The starting design is a nanobody that sits across a helical face of its target, a bacterial HEPN domain-containing protein.

Target sequence: MFIDMEPERSMSSLKAAELCLSHGLLDSAVSRAYYALFQAAICALESRGLRRREWTHKGVHSDFVQHFVRRRKVVPASFAGALPSVMQLRHIADYQQPGVSQRQAERAVHRAHEFVTLLQREVFNGPQTNNG

Starting nanobody: QVQLQESGGGLVQAGGSLRLSCAASGYISGISKYGWYRQAPGKEREFVAAIYLADVTKYADSVKGRFTISRDNAKNTVYLQMNSLKPEDTAVYYCAALDVGPGDRTYWGQGTQVTVSS

Predicted complex (target, then binder):
Amino acid sequence: MFIDMEPERSMSSLKAAELCLSHGLLDSAVSRAYYALFQAAICALESRGLRRREWTHKGVHSDFVQHFVRRRKVVPASFAGALPSVMQLRHIADYQQPGVSQRQAERAVHRAHEFVTLLQREVFNGPQTNNG
Amino acid sequence: QVQLQESGGGLVQAGGSLRLSCAASGYISGISKYGWYRQAPGKEREFVAAIYLADVTKYADSVKGRFTISRDNAKNTVYLQMNSLKPEDTAVYYCAALDVGPGDRTYWGQGTQVTVSS
């Protein structure tokens, strides 16, 4: 039996990304931003019974888009590229010189926040409304 | 277009407290962080505090332990609680918002005067 991804892992990664960003650690901020997206996507997939013995990056990206964007249409199509685009920035941040710019890091962290917040609202928690 | 509307400035005696507010309106979906800056007469504008969307905060060394930045997401409002005020805190305080959307710019409020008398 596999242990599901804890929902709070993505928010923890997002706070780490913001902390890195606040200290000018741009490459680290992007790396943490990508993991926030990755962890949130895994959590969303597992919440719908989609489990794997080992998640690969491409497997998560593919399964997430197919299930939440294409089939269920829960996640707007504008987010279909979020995981691969931030992963590309993470690759620059981890392995290239120069690494990412201030602008790239800020956009990646913002994108990760949008993605995590969207999934919290639409997949994990749903709207909490009082129909009074 | 983002508009920032500041309030809460005024005259206060040393040791006193003030709370500044900054209400954000307009197209705010691209805002990645909010900040407070200040400018004393004859000096350059300097960083005071910032808050990010997941509530990570950063402070200038000169205000750590005395000032607290916070925000209310539901009201799109950022606050600066200023305690143990000193005459050297006298300045015009500006709210700032960094937009990472198309256009990529920093928006500034009009500024609010804080005067700390000895």
């Amino acid at each position: 039996m596999f242990i599901d991804m804890e929902p709070e892992r993505s928010m923890s990664s997002l706070k780490a990304a913001e902390l890195c960003l606040s200290h000018g650690l741009l490459d680290s901020a992007v790396s943490r931003a990508y993991y926030a997206l990755f962890q949130a996507a895994i959590c969303a997939l597992e919440s719908r019974g989609l489990r794997r013995r080992e998640w690969t990056h491409k497997g998560v990206h593919s399964d997430f888009v197919q299930h939440f964007v294409r089939r269920r249409k829960v996640v707007p199509a504008s987010f279909a590229g979020a995981l691969p685009s931030v992963m590309q920035l993470r690759h620059i941040a981890d392995y290239q010189q120069p690494g990412v710019s201030q602008r790239q890091a800020e956009r990646a962290v913002h994108r990760a926040h949008e993605f995590v917040t969207l999934l919290q609202r639409e997949v994990f928690n749903g709207p909490q409304t009082n129909n009074g | 277009q983002v508009q920032l509307q500041e309030s809460g400035g005024g005259l206060v005696q040393a040791g006193g407290s003030l709370r500044l507010s900054c209400a954000a309106s307009g197209y705010i979906s691209g805002i990645s962080k909010y900040g407070w800056y200040r400018q004393a007469p004859g000096k350059e504008r300097e960083f005071v505090a910032a808050i990010y969307l997941a509530d990570v905060t950063k402070y200038a060394d000169s205000v750590k332990g005395r000032f607290t930045i916070s925000r209310d997401n539901a009201k799109n409002t950022v606050y600066l609680q200023m305690n143990s005020l000193k005459p050297e805190d006298t300045a015009v305080y500006y709210c700032a918002a960094l937009d990472v959307g198309p256009g990529d710019r920093t928006y500034w409020g009009q500024g609010t005067q804080v005067t700390v008398s000895s």

Residues are numbered sequentially along each chain, not by an antibody scheme. All structures and binding effects here are computed, and none has been tested by experiment.

The binder's CDR2 lies over the target's K15 to S22, with Y52, A54, V56 and K58 making the side-chain contacts, while L53 reaches target H113. From CDR1, S29 and S32 meet target H110. In CDR3, L98 and V100 cover target E106, V100 extends to R107 and H110, and D104 forms a salt bridge with target R103. Each round makes substitutions in the incumbent, the best design so far.

## Round 1: L53V/A54V

Variant L53V/A54V has far lower predicted affinity than the incumbent. Both original CDR2 residues hydrogen-bond to target E18 through their backbones; L53 also rests on target H113, and A54 on K15 and E18. The variant yields no reliable pose. Two β-branched side chains may crowd this turn, though their effects cannot be separated.

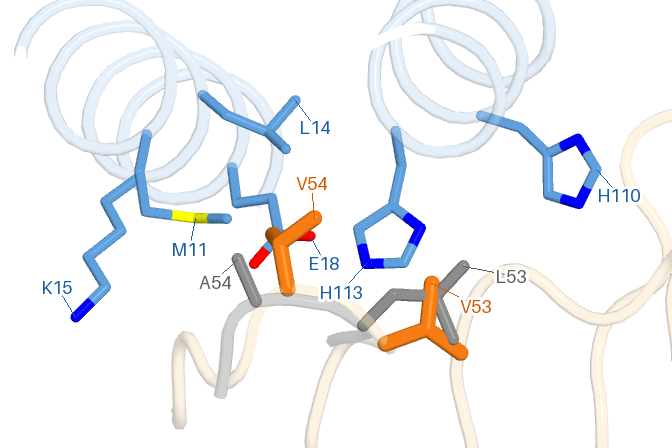
L53V/A54V laid onto the earlier pose near target K15, E18 and H113, with old side chains gray, new ones orange and target residues blue. Here and below, any dashes link polar atoms that lie close in one sampled model; only those that persist from model to model count as bonds in the text.

## Round 2: D104W

Against the target, the D104W form is predicted to perform far better than the incumbent. The CDR3 aspartate touches and pairs with target R103 alone, whereas tryptophan lies against R103, E106 and R107. A broad ring suits the long stems of these side chains and can interact favorably with arginine's charged group. That apparently outweighs losing the salt bridge and the packing of binder A54 on target E18 and binder V100 on target E106. D104W is carried forward.

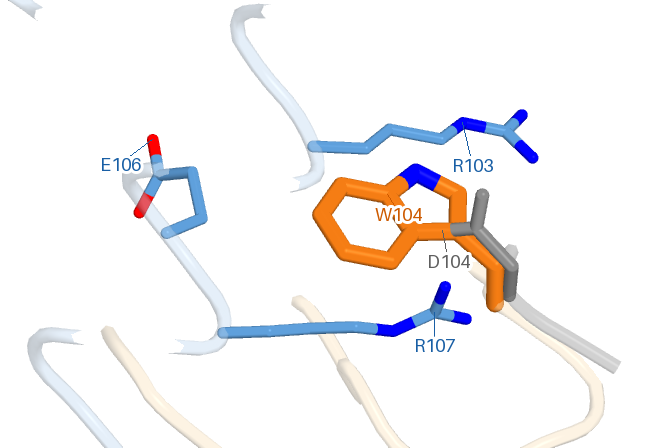
D104W beside target R103, E106 and R107.

## Round 3: K33M

For the K33M variant, the interface is predicted to bind far worse. In the incumbent, K33 of CDR1 forms a salt bridge with target E106. Methionine offers similar length without the charge, and the variant cannot be placed with confidence. The positive charge is probably what matters.

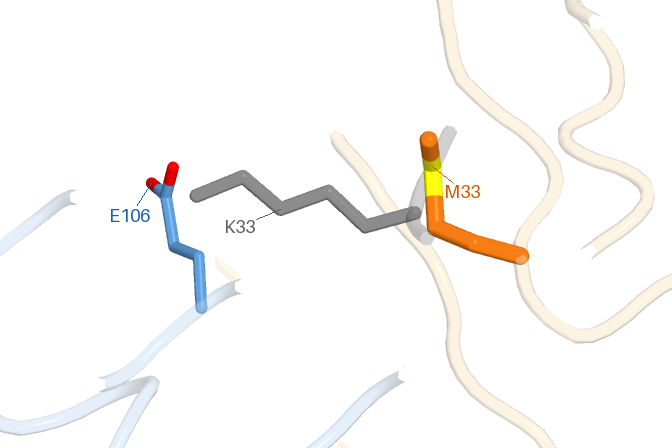
K33M beside target E106.

## Round 4: Y52Q/G101H

The computed affinity of Y52Q/G101H falls far below the incumbent's. Binder Y52 spans target E18, L21 and S22; glutamine contacts only E18, adding a hydrogen bond to its backbone. In CDR3, G101 has a backbone hydrogen bond to target R107, while histidine merely grazes R107 and H110. The pose also shifts, and either substitution could be responsible.

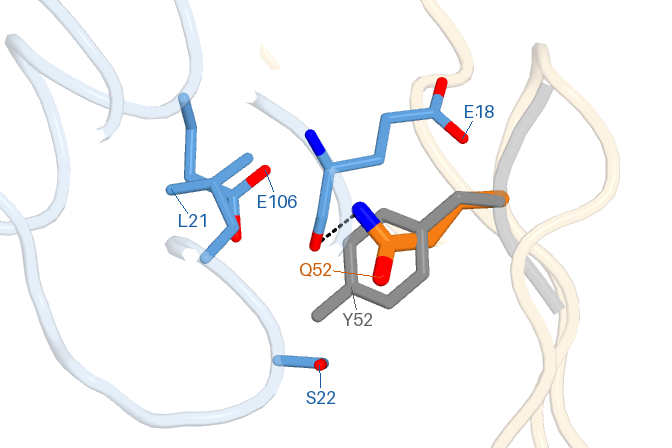
Y52Q with target E18, L21, S22 and E106.

## Round 5: D55Y/K58L

The D55Y/K58L form is expected to perform far worse than the incumbent. In CDR2, D55 only brushes target E18, but K58 rests on target S22 and hydrogen-bonds to its backbone. No dependable pose emerges. Leucine cannot donate that bond, although the bulky tyrosine may also contribute.

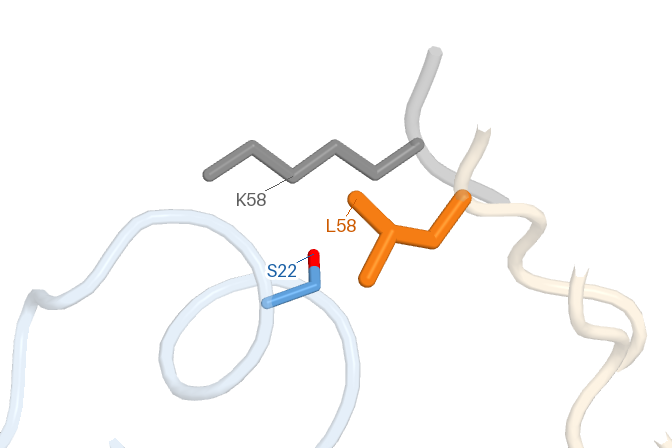
K58L beside target S22.

## Round 6: A54Y

With A54Y, the modelled interface binds far worse. Binder A54 holds its backbone within hydrogen-bonding distance of target E18, and the tyrosine variant has no trustworthy pose. Together with round 1, this suggests little room for a larger side chain so close to the helix.

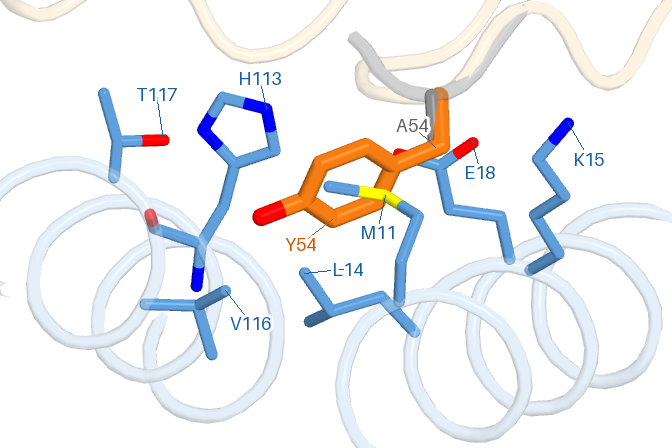
A54Y laid onto the earlier pose near target M11, L14, K15, E18 and H113.

## Round 7: S32A/W104E

Variant S32A/W104E has far lower predicted affinity than the incumbent. Binder S32 packs against target H110, which alanine hardly reaches. Glutamate at 104 forms salt bridges with target R103 and R107, but loses the ring's packing on E106 and R107 and brings a negative charge close to E106. The binder also loses the K33 salt bridge to E106 and the G101 backbone bond to R107. As in round 2, an acid seems a poorer fit than a ring, though S32A may share the blame.

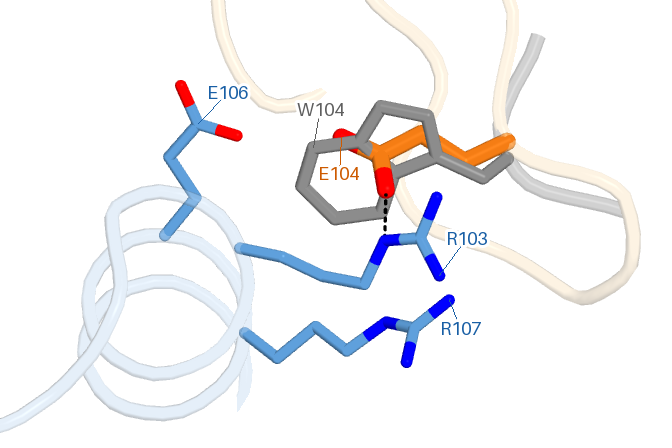
W104E among target R103, E106 and R107.

## Round 8: L53P

Against the target, the L53P form is predicted to do far worse than the incumbent. Binder L53 has a backbone hydrogen bond to target E18 and a side chain against H113. Proline lacks an amide hydrogen and constrains the loop, which may explain why no credible pose is found.

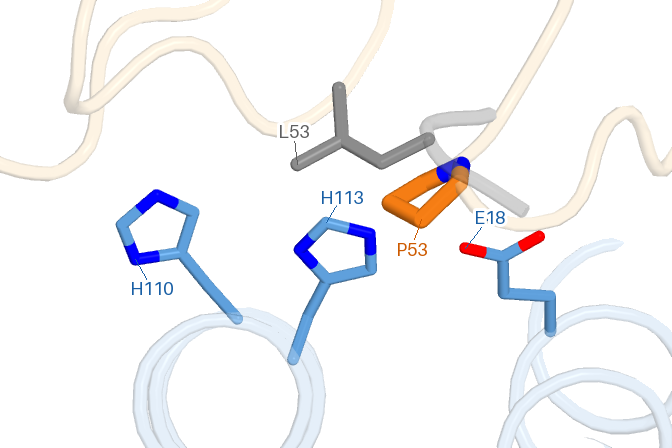
L53P laid onto the earlier pose near target E18, H110 and H113.

## Round 9: G30K/V56T

For G30K/V56T, computed binding is far worse. G30 in CDR1 only skims target H110, while V56 in CDR2 nestles against target K15, E18 and L19. The variant's placement is unresolved. Threonine puts a hydroxyl into a contact that probably prefers hydrocarbon, but replacing the flexible glycine could also disturb CDR1.

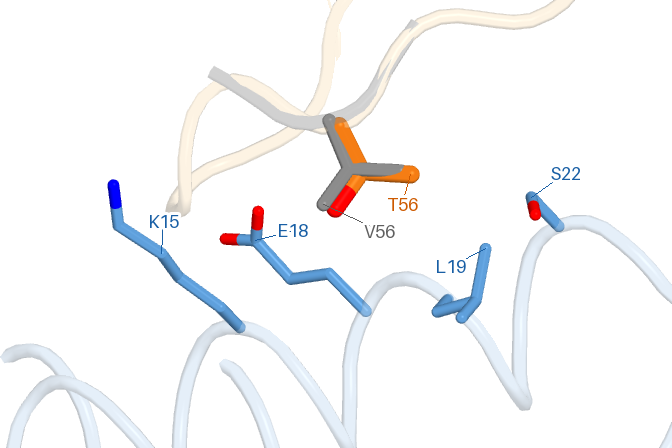
V56T laid onto the earlier pose near target K15, E18, L19 and S22.

## Round 10: L53Y

The predicted affinity of L53Y is far lower than the incumbent's. Tyrosine keeps both the backbone bond to target E18 and the packing on H113, and adds a hydrogen bond to target T117. These contacts do not explain the loss, and they show that an extra hydrogen bond need not improve a design.

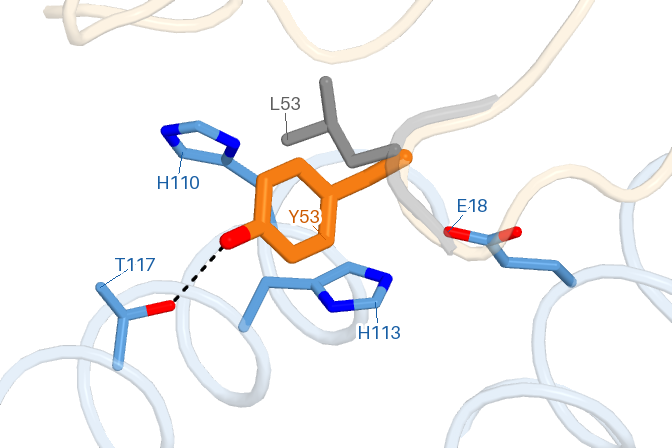
L53Y with target E18, H110, H113 and T117.

## Round 11: Y52I

The Y52I form is expected to perform far worse than the incumbent. Binder Y52 covers target E18, L21 and S22, and the isoleucine variant gives no convincing pose. Hydrophobicity alone appears insufficient here; the ring's reach and flat shape probably count.

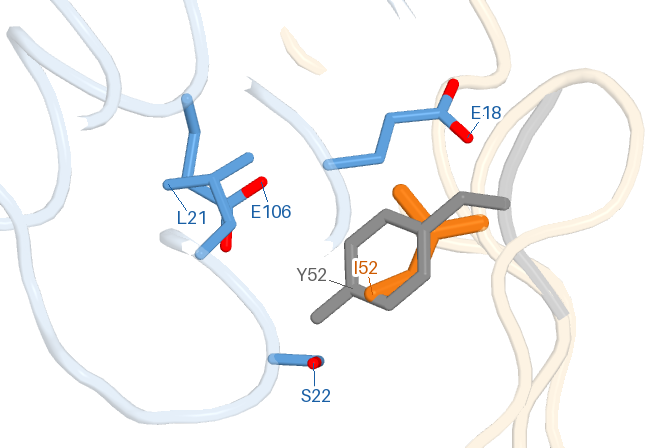
Y52I laid onto the earlier pose near target E18, L21, S22 and E106.

## Round 12: S32G/Y52D

For S32G/Y52D, the interface is predicted to bind far worse. Glycine removes the binder side chain that meets target H110, and aspartate replaces the ring over target E18, L21 and S22 with a short acid. The pose is uncertain. Lost packing and repulsion from E18 are both plausible, but neither substitution is tested alone.

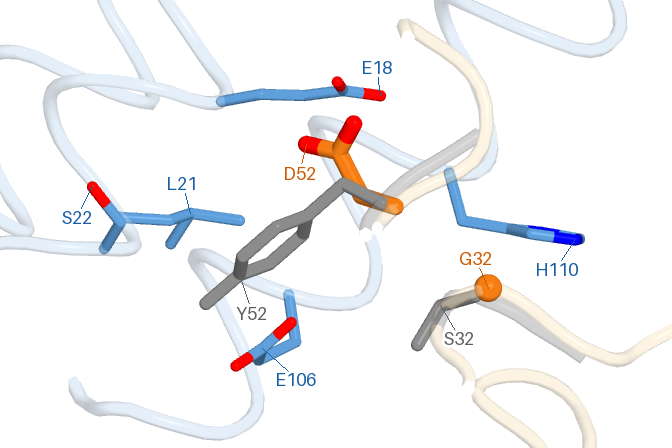
S32G/Y52D laid onto the earlier pose near target E18, L21, S22 and H110.

## Round 13: K33R/W104F

Variant K33R/W104F has higher predicted affinity than the incumbent. Arginine retains the salt bridge to target E106, and phenylalanine, like tryptophan, lies against target R103, E106 and R107. Binder V100 regains its packing on E106. The same chemistry may simply fit better in these shapes, though the gain cannot be assigned to either substitution. Both are carried forward.

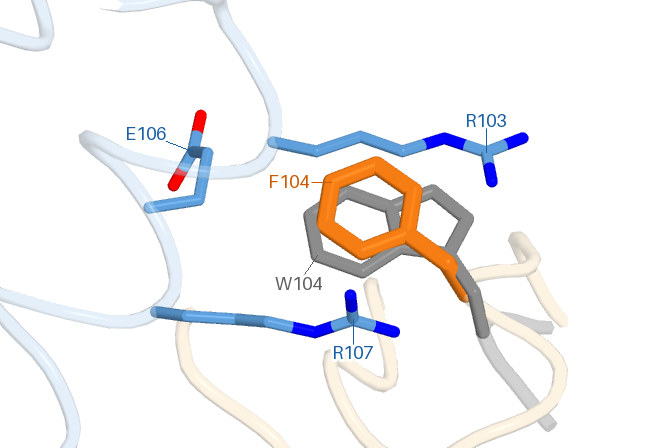
W104F against target R103, E106 and R107.

## Round 14: Y52T/V56G

Against the target, the Y52T/V56G form is predicted to perform far worse than the incumbent. Binder Y52 and V56 together cover target K15, E18, L19, L21 and S22. With both shortened, no reliable pose remains, probably because CDR2 loses much of its packing surface.

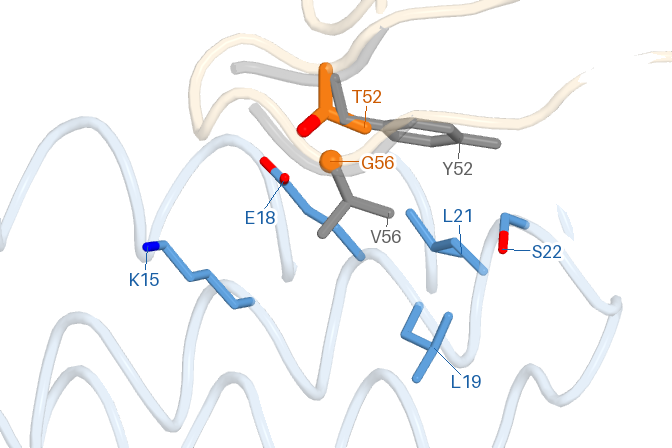
Y52T/V56G laid onto the earlier pose near target K15, E18, L19, L21 and S22.

## Round 15: L53I

With L53I, the modelled interface binds worse. In the current incumbent, L53 makes backbone hydrogen bonds to both target E18 and H113. Isoleucine keeps the first and still packs against H113, but loses the second, while binder A54 regains packing on E18. Branching nearer the backbone may nudge the loop out of position.

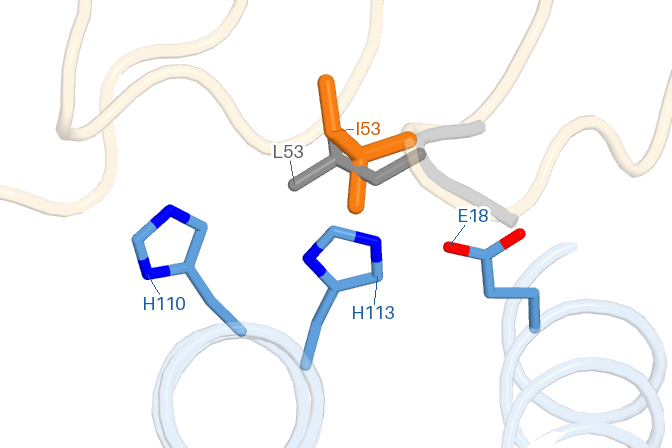
L53I with target E18, H110 and H113.

## Round 16: S29K/K58R

The computed affinity of S29K/K58R is far lower than the incumbent's. Binder S29 makes a backbone hydrogen bond to target H110, and binder K58 bonds to the backbone of target S22. The variant cannot be confidently positioned. Both contacts remain chemically possible, so they do not explain the result, and either larger side chain could be the cause.

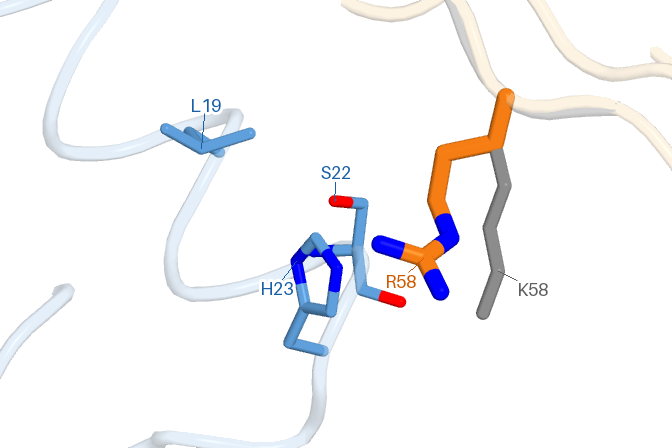
K58R laid onto the earlier pose near target L19, S22 and H23.

## What the target favors

The best design overall is K33R/D104F relative to the start, reached in round 13. It is predicted to bind far better than the starting nanobody, and its interface is modelled with confidence.

Final nanobody: QVQLQESGGGLVQAGGSLRLSCAASGYISGISRYGWYRQAPGKEREFVAAIYLADVTKYADSVKGRFTISRDNAKNTVYLQMNSLKPEDTAVYYCAALDVGPGFRTYWGQGTQVTVSS

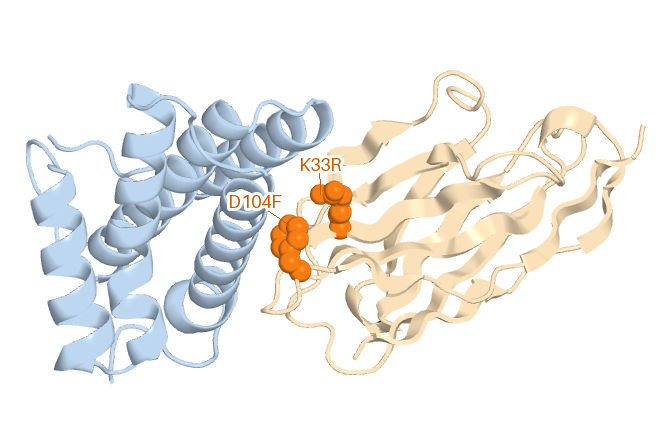
The final complex, with the target pale blue, the binder pale orange and the side chains that differ from the start as orange spheres.

At the target's R103, E106 and R107, the predictions favor an aromatic ring at binder position 104 and a positive charge at 33 to pair with E106. Binder L98, V100 and G101 complete this patch through packing and backbone bonds. Although the two target arginines invite an acid at 104, the designs with a ring there fare better.

Around target E18, the predictions favor the original CDR2: tyrosine at 52 to span E18, L21 and S22, leucine at 53 against H113, and a small alanine at 54, which meets target L14 in the final model. The backbone bonds from 53 and 54 to E18 appear worth protecting. Binder V56, K58, S29 and S32 also hold contacts and are reasonable to keep, though each is changed only alongside another residue.

The predictions argue against neutralizing position 33, shrinking 52, enlarging 54, or replacing L53, even with its isomer or with a residue that adds a hydrogen bond.